The problem this site poses is one of mixed chemistry: lysine and arginine side chains sit close to acidic ones, with aromatic rings and prolines among them, so a binder has to accommodate both charged and nonpolar surface. The target is a Methylobacterium protein containing the C-terminal domain of the T6SS immunity protein Tdi1, and the binder is a 112-residue nanobody. All structures and binding effects here are model predictions and should not be taken as experimental findings.

Target sequence: MLSKVGVSSWLDGIFRTCDPELIWPSLDDALDGKNLLQPSDCVPYLISAFGVVYAWNAVIGAIKFDFQRGRITCFEDPNVENHVNNEGSFLAPFIAEKDTYDEYGLYDAAVKKFGPLSENQIFSFAPIFALGGQPEHSNLIVTDVRAHLALLAQPQEFDILHFDSERYPGGFERIE

Starting nanobody: EVQLVESGGGLVQAGGSLRLSCVASGITIVGDLMAWYRQPPGNERDWVATIEGGLTFYADSVKGRFTVSRDNAKNTLYLQMNSLEPEDTATYYCWDDDRRIWGQGTLVTVSS

Modelled complex:
Amino acid sequence: MLSKVGVSSWLDGIFRTCDPELIWPSLDDALDGKNLLQPSDCVPYLISAFGVVYAWNAVIGAIKFDFQRGRITCFEDPNVENHVNNEGSFLAPFIAEKDTYDEYGLYDAAVKKFGPLSENQIFSFAPIFALGGQPEHSNLIVTDVRAHLALLAQPQEFDILHFDSERYPGGFERIE
Amino acid sequence: EVQLVESGGGLVQAGGSLRLSCVASGITIVGDLMAWYRQPPGNERDWVATIEGGLTFYADSVKGRFTVSRDNAKNTLYLQMNSLEPEDTATYYCWDDDRRIWGQGTLVTVSS
Repeated sequence: MLSKVGVSSWLDGIFRTCDPELIWPSLDDALDGKNLLQPSDCVPYLISAFGVVYAWNAVIGAIKFDFQRGRITCFEDPNVENHVNNEGSFLAPFIAEKDTYDEYGLYDAAVKKFGPLSENQIFSFAPIFALGGQPEHSNLIVTDVRAHLALLAQPQEFDILHFDSERYPGGFERIE
Repeated sequence: EVQLVESGGGLVQAGGSLRLSCVASGITIVGDLMAWYRQPPGNERDWVATIEGGLTFYADSVKGRFTVSRDNAKNTLYLQMNSLEPEDTATYYCWDDDRRIWGQGTLVTVSS
């Protein structure tokens, strides 16, 4: 069923389905050196205009990869052996508001400056955040998605976070 | 150079409302994992709420009464506190997890 969605865009184009083969090598980059999650178990299915990737894991459900910040968010603890069915988490990105995924407030400005994204493009910033860049209008770029996600991943050690307000005193924990 | 400054605390009657602000300078907080914590008198610092991208998370004790939000244009994190109770009395702190910095705190006193 899900494989028949094809490439589509949502929320004025800020969010789109992705070709798993185009994006999957970037998950390999993000998970390099990690033990809790394997790239082969995480199938990317959505990408935002600014490089947030959602991937599906059959055991723990949707996983959020934020390449700009080097952060991976799990909504179920990958260390726990028994999980309930997480099919609802797959759909959560499809029903969220545009502002949820325009976290820099610069999507409309980027489209005005560069035009709408093609399938192989994202918007981003130069310099990248890991090298001191800031999310400002003057720093906006449009670039090739595969090359740029690799560039974002190179200077960062990704953190895997799990949010659980009842389990963790700080509301979340870096679990790897 | 880089700092977070909280404001908006004060004395309020039980059942009242306050909005706290956390203004960042020297950095942009857009896209950062940010949180509010509070430290009741004589107690340890407790987590209150977190914002990560567009997602928000709350401690059970404040869920439904408090709302965390961010105004990108003003580089400011907010905590809207409604239906305040005396147990909400604390110094409230802003935390930027990406930068690993705390604000200096703003005192909220809820009187019965």

Numbering runs sequentially along each chain, without an antibody scheme. At the start, the nanobody's CDR1 lies against the target's R69, R71 and P135, CDR2 against K64, R71, F75 and F163, and CDR3 against R71, F172 and R174. Framework residue W47 rests on the target loop spanning S165 to G171. Every substitution is in the binder, and each trial is compared with the template, meaning the best design so far.

## Trial 1: Y58W

Y58W is a probable wash for binding. The CDR2 tyrosine only grazes the target's S165, and the larger tryptophan does the same. The binder's L55 picks up a contact with target T100, without evident benefit. The starting design remains the template.

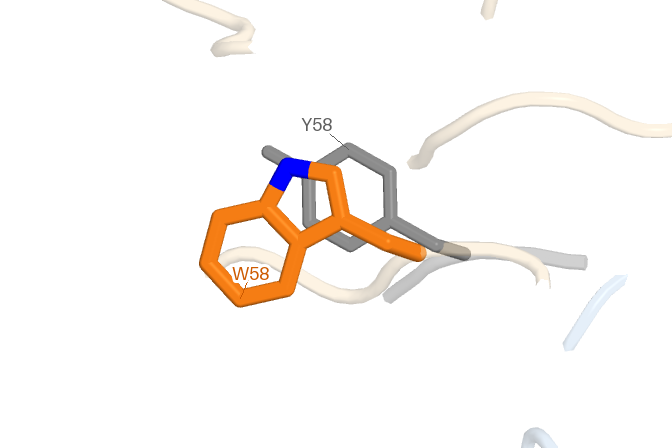
Y58W in close-up, with no target residue near enough to draw; throughout the close-ups, the old side chain is gray, the new one orange and target residues blue. Dashes in these pictures mark polar contacts in a single prediction; the text goes by what most predictions agree on, which may be fewer bonds.

## Trial 2: Y58V

With Y58V, predicted affinity holds about level. Valine also just brushes target S165. Since a large ring and a small branched side chain fare alike, position 58 seems to contribute little to the interface. The template is unchanged.

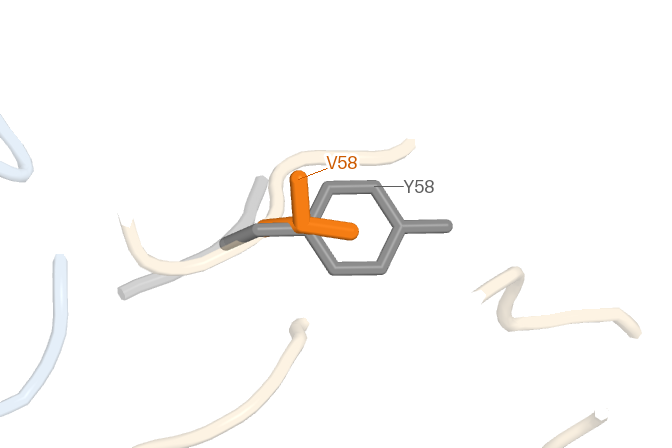
Y58V in close-up, with no target residue near enough to draw.

## Trial 3: G31L/Y58K

Predicted binding by the G31L/Y58K variant surpasses that of the template. In CDR1, G31 offers only a backbone hydrogen bond to target R71. Leucine keeps that bond and adds packing against target R69 and F129, while K58 makes no lasting contact.

Elsewhere, the binder's T28 gains a hydrogen bond to target Q134, and the backbone of its G54 gains one to target E103. Binder D32 loses its salt bridge to target R69, which now has binder R70 nearby, while binder R100 is no longer close to the like-charged target R174.

Leucine suits an aromatic ring and the aliphatic stem of an arginine, making it the likelier contributor, but neither substitution is tested alone. Both go into the new template.

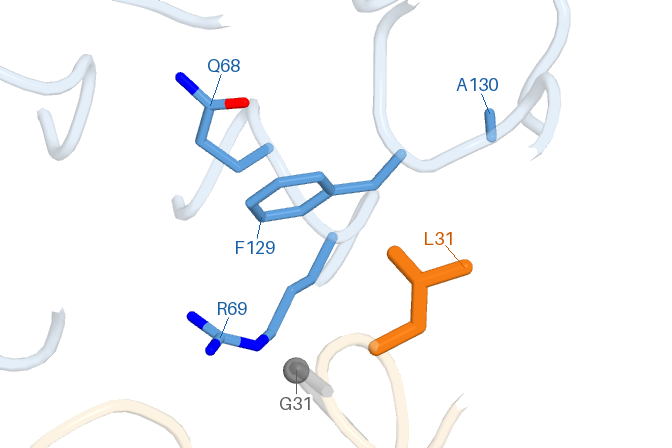
G31L, with the old binder laid onto the new pose, beside target Q68, R69, F129 and A130.

## Trial 4: E52K

E52K is a probable impairment, and a large one. The CDR2 glutamate forms salt bridges with target K64 and R71, despite having the acidic D66 close by. The lysine variant has no reliable pose, so its contacts cannot be read. Placing a positive charge between basic side chains plausibly turns attraction into repulsion. E52 stays.

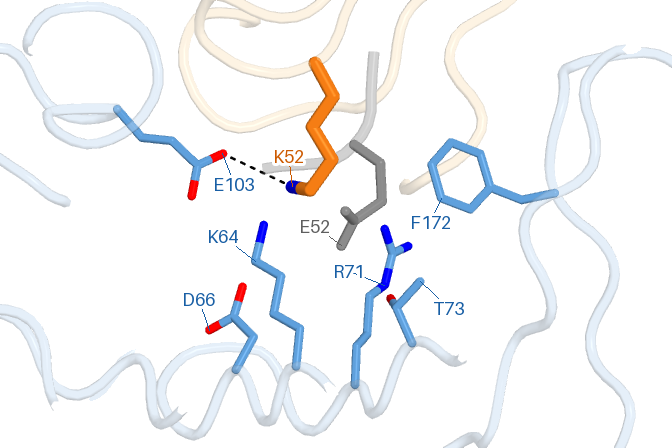
E52K among target K64, D66, R71, T73, E103 and F172.

## Trial 5: G54V/L55W

As a result of G54V/L55W, predicted affinity falls sharply. In CDR2, the backbone hydrogen bond from G54 to target E103 gives way to valine packing on target T100 and E103. L55 only skims target K64 and T100, and its tryptophan replacement packs on T100 alone. The binder's W47 also loses contact with target S165 and G171, and its R100 is again near target R174.

Glycine can adopt backbone angles that valine cannot, so the loop may be distorted, but this trial cannot separate the two substitutions. Neither is carried forward.

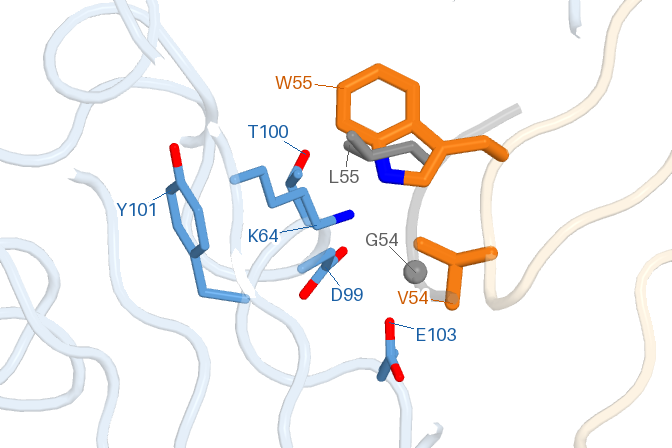
G54V/L55W beside target K64, D99, T100, Y101 and E103.

## Trial 6: E52N

Predicted binding by the E52N variant trails far behind that of the template. Asparagine is shorter than glutamate and neutral, so it cannot replace the salt bridges to target K64 and R71, and no dependable pose emerges. Evidently this position can fail without a charge reversal. The template keeps E52.

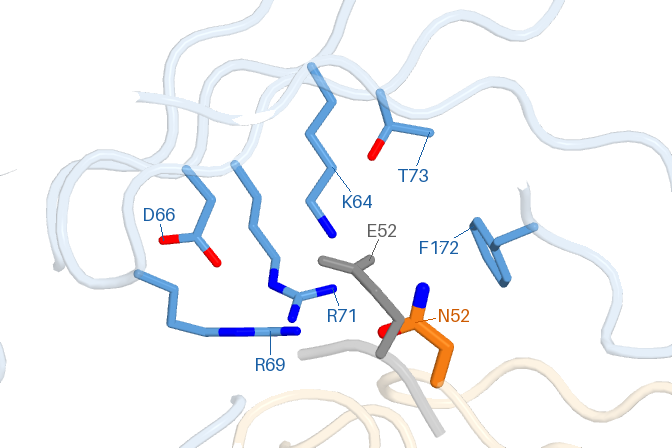
E52N among target K64, D66, R69, R71, T73 and F172.

## Trial 7: E52Q

E52Q is probably a severe impairment to binding. Again the model cannot settle on a pose. This is a cleaner comparison, because glutamine has nearly the size and shape of glutamate and can still hydrogen bond. The inference is that target K64 and R71 need the negative charge itself. The substitution is dropped.

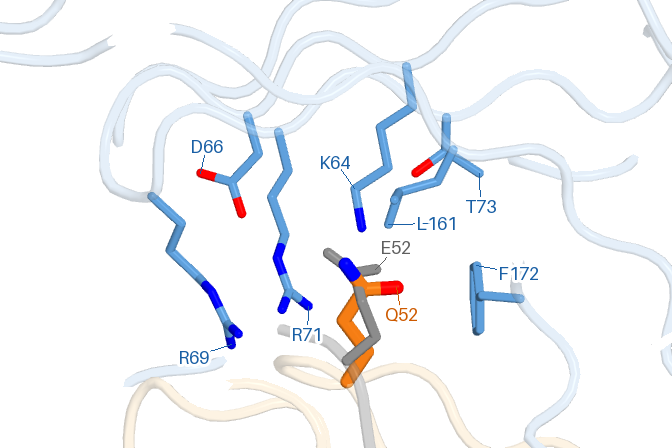
E52Q among target K64, D66, R69, R71, T73, L161 and F172.

## Trial 8: T50L/D98Q

With T50L/D98Q, computed affinity drops steeply. In the template, T50 of CDR2 hydrogen bonds to the backbone of target G170 and packs on F172. D98 of CDR3 forms salt bridges with target R71 and R174, though it also lies near D159.

The variant removes both the hydroxyl and the charge, and yields no trustworthy pose. Either loss, or leucine's extra bulk, could be responsible. Both original residues stay.

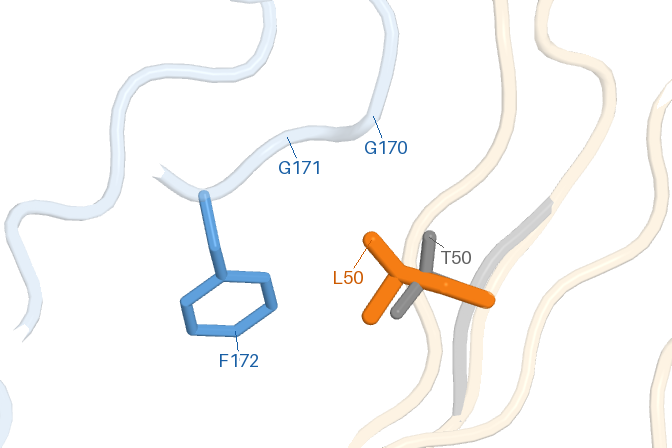
T50L, with the variant laid onto the earlier design's pose, beside target G170, G171 and F172.

## Trial 9: R100K

The R100K variant is predicted to bind better than the template. The CDR3 arginine has no persistent target contact, and the lysine merely sits near target R174, a like charge. The binder's F57 does gain packing on target F75, which might reflect a small adjustment in fit, but the contacts do not really explain the gain. K100 joins the template.

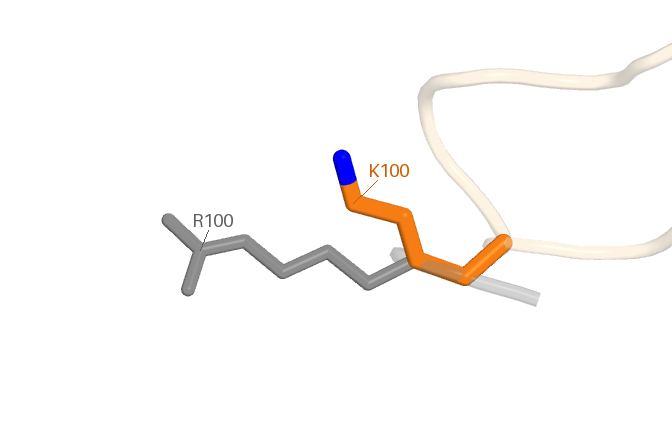
R100K in close-up, with no target residue near enough to draw.

## Trial 10: F57Q

F57Q is a probable impairment. The CDR2 phenylalanine packs against target F75 and F163. Glutamine keeps F163 and reaches S165 and G171, but loses F75, while the binder's T50 gains contact with target F172. Touching more residues does not compensate, presumably because a polar amide is a poorer partner for this aromatic patch than a ring. F57 is retained.

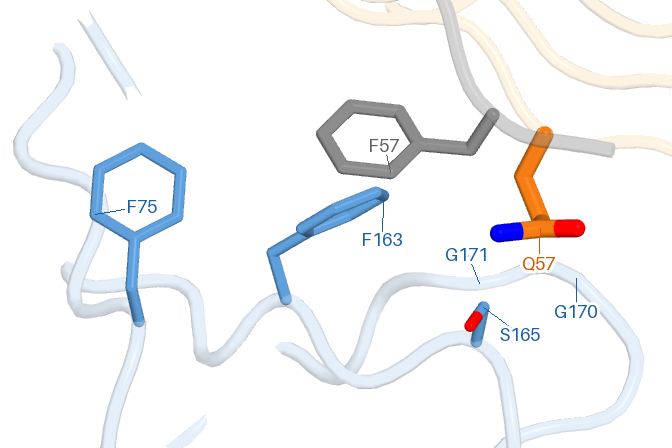
F57Q beside target F75, F163, S165, G170 and G171.

## Trial 11: D97Y

As a result of D97Y, modelled affinity decreases greatly. The CDR3 aspartate packs on target F172 and forms a salt bridge with R174, whereas tyrosine packs on L161 instead. The neighbouring binder D98 loses its own bridge to R174, so neither position now pairs with that arginine.

Binder W47 also loses its hydrogen bond to the target G170 backbone, and L55 leaves target F75, although E52 gains contact with target F172. The likely lesson is that added nonpolar packing cannot replace the charge pairing here. D97 stays.

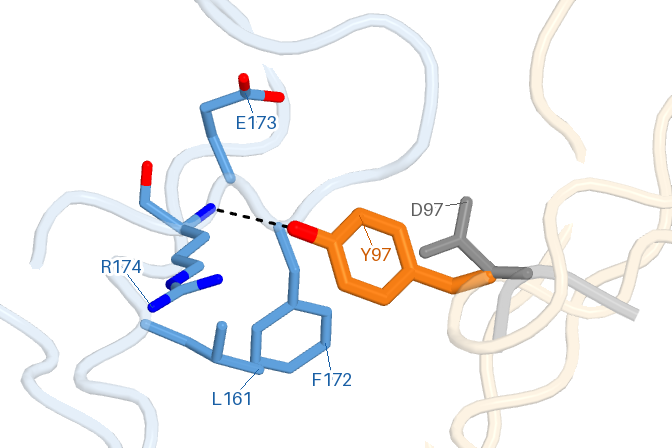
D97Y beside target L161, F172, E173 and R174.

## Trial 12: V30E/D32E

Predicted binding by the V30E/D32E variant trails that of the template. In CDR1, E30 keeps valine's backbone hydrogen bond to target R69 and its packing on Y104, and adds P135. E32, like the aspartate, hardly reaches target R71. Neither glutamate forms a salt bridge.

Further away, binder W47 loses its contact with target S165 and its bond to G170, and L55 loses target F75, while binder E52 and F57 gain target F172. An unpaired charge against a ring and a proline may be costly, but the blame cannot be assigned to one substitution. Both are dropped.

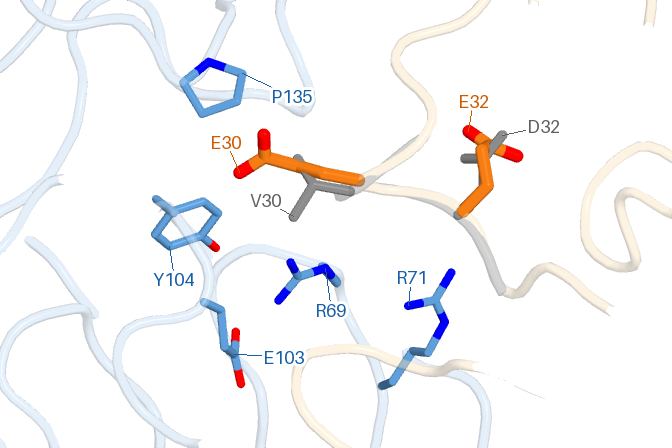
V30E/D32E beside target R69, R71, E103, Y104 and P135.

## Trial 13: E52M

E52M is likely to impair binding heavily. Methionine packs on target R71, T73, L161 and F163, but the salt bridges to K64 and R71 are gone, and the binder's F57 loses target F75. Positive, neutral polar and nonpolar replacements have now all fared badly, which points to the missing carboxylate as the common cause. The template stands.

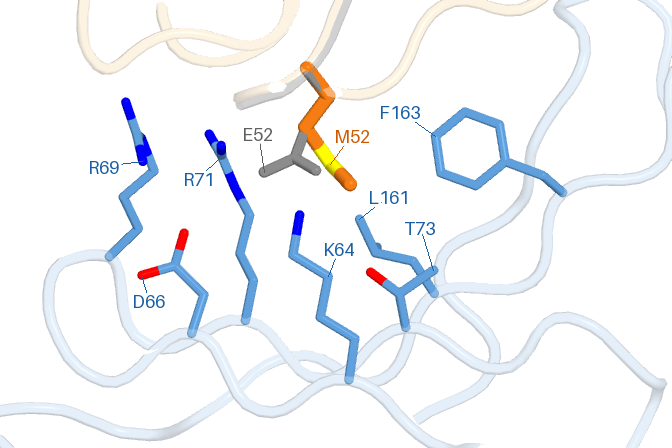
E52M among target K64, D66, R69, R71, T73, L161 and F163.

## Trial 14: L55W

With L55W, predicted affinity increases. Leucine at this CDR2 position packs only on target F75. Tryptophan instead lies against target Y54, K64, A92, P93, A96 and T100, and hydrogen bonds to Y54. The binder's W47 gives up its contact with target P169. The indole seems well suited to this pocket, offering a broad nonpolar face together with a hydrogen bond donor.

The same substitution was part of the unsuccessful pair in trial 5. That makes G54V the likely culprit there, although the template has also acquired K100 since. W55 is carried forward.

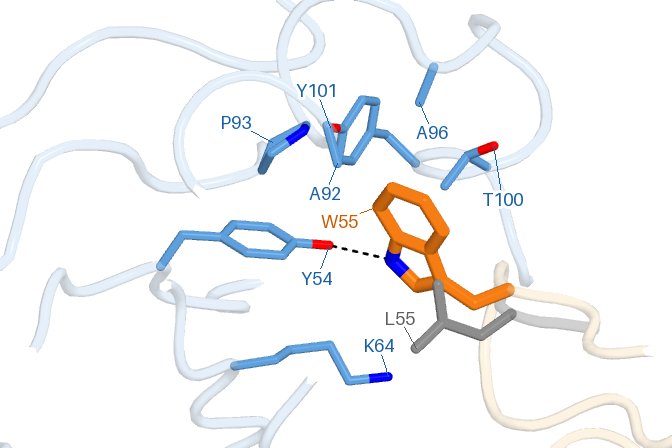
L55W among target Y54, K64, A92, P93, A96, T100 and Y101.

## Trial 15: W55I

The W55I variant is predicted to bind far more weakly than the template. Of tryptophan's partners, isoleucine keeps only target T100, and it cannot make the hydrogen bond to Y54.

The pose also shifts. Binder T28 loses target Q134 and P135, and L31 loses P135, while new contacts form from binder V30, L31 and W47 to target F129, R69 and P169, respectively. Since both leucine and isoleucine fall short of tryptophan, hydrophobicity alone appears insufficient. W55 stays.

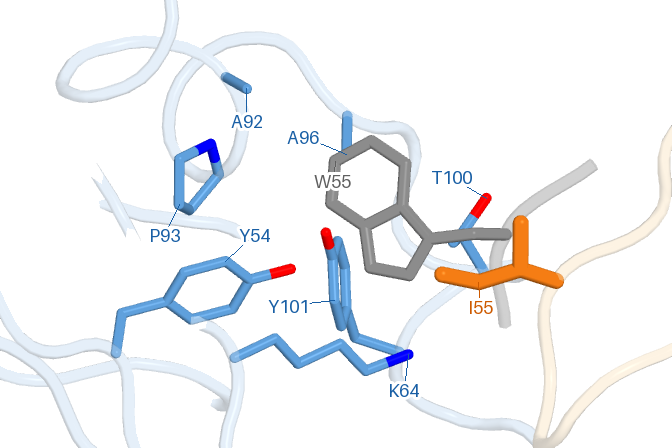
W55I among target Y54, K64, A92, P93, A96, T100 and Y101.

## What the predictions favor

The best design overall comes from trial 14 and carries G31L/L55W/Y58K/R100K. It is predicted to bind far better than the starting nanobody, with a confidently modelled interface.

Final nanobody: EVQLVESGGGLVQAGGSLRLSCVASGITIVLDLMAWYRQPPGNERDWVATIEGGWTFKADSVKGRFTVSRDNAKNTLYLQMNSLEPEDTATYYCWDDDRKIWGQGTLVTVSS

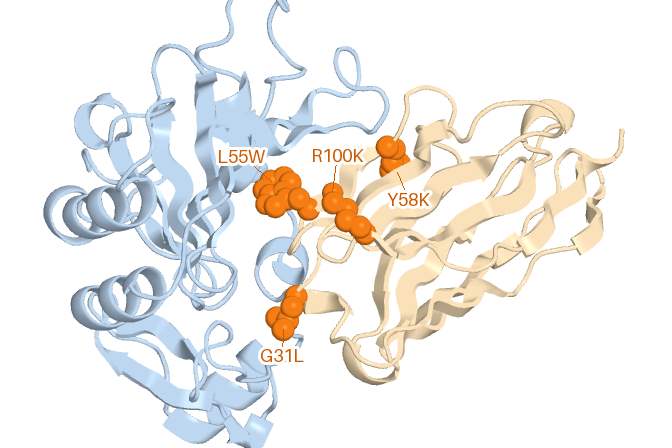
The whole final complex, with the target pale blue, the binder pale orange and side chains that differ from the start as orange spheres.

The predictions favor acidic side chains where they can pair directly with the target's basic ones. Binder E52 against target K64 and R71 has the strongest support, followed by D97 against R174. Binder D98 bridges to target R71 and R174, although it was only changed together with T50.

Around those charges, they favor tryptophan at binder position 55 for the pocket by target Y54 and P93, and phenylalanine at 57 for target F75 and F163. Leucine at 31 against target F129 and P135 looks useful, though it was never isolated. Position 58 appears tolerant, and lysine is preferred to arginine at 100 for reasons that remain unclear.

They argue against removing the charge at 52 or 97, putting a smaller aliphatic residue at 55 or an amide at 57, adding unpaired acid to CDR1 as in V30E/D32E, and, probably, replacing the glycine at 54 with valine.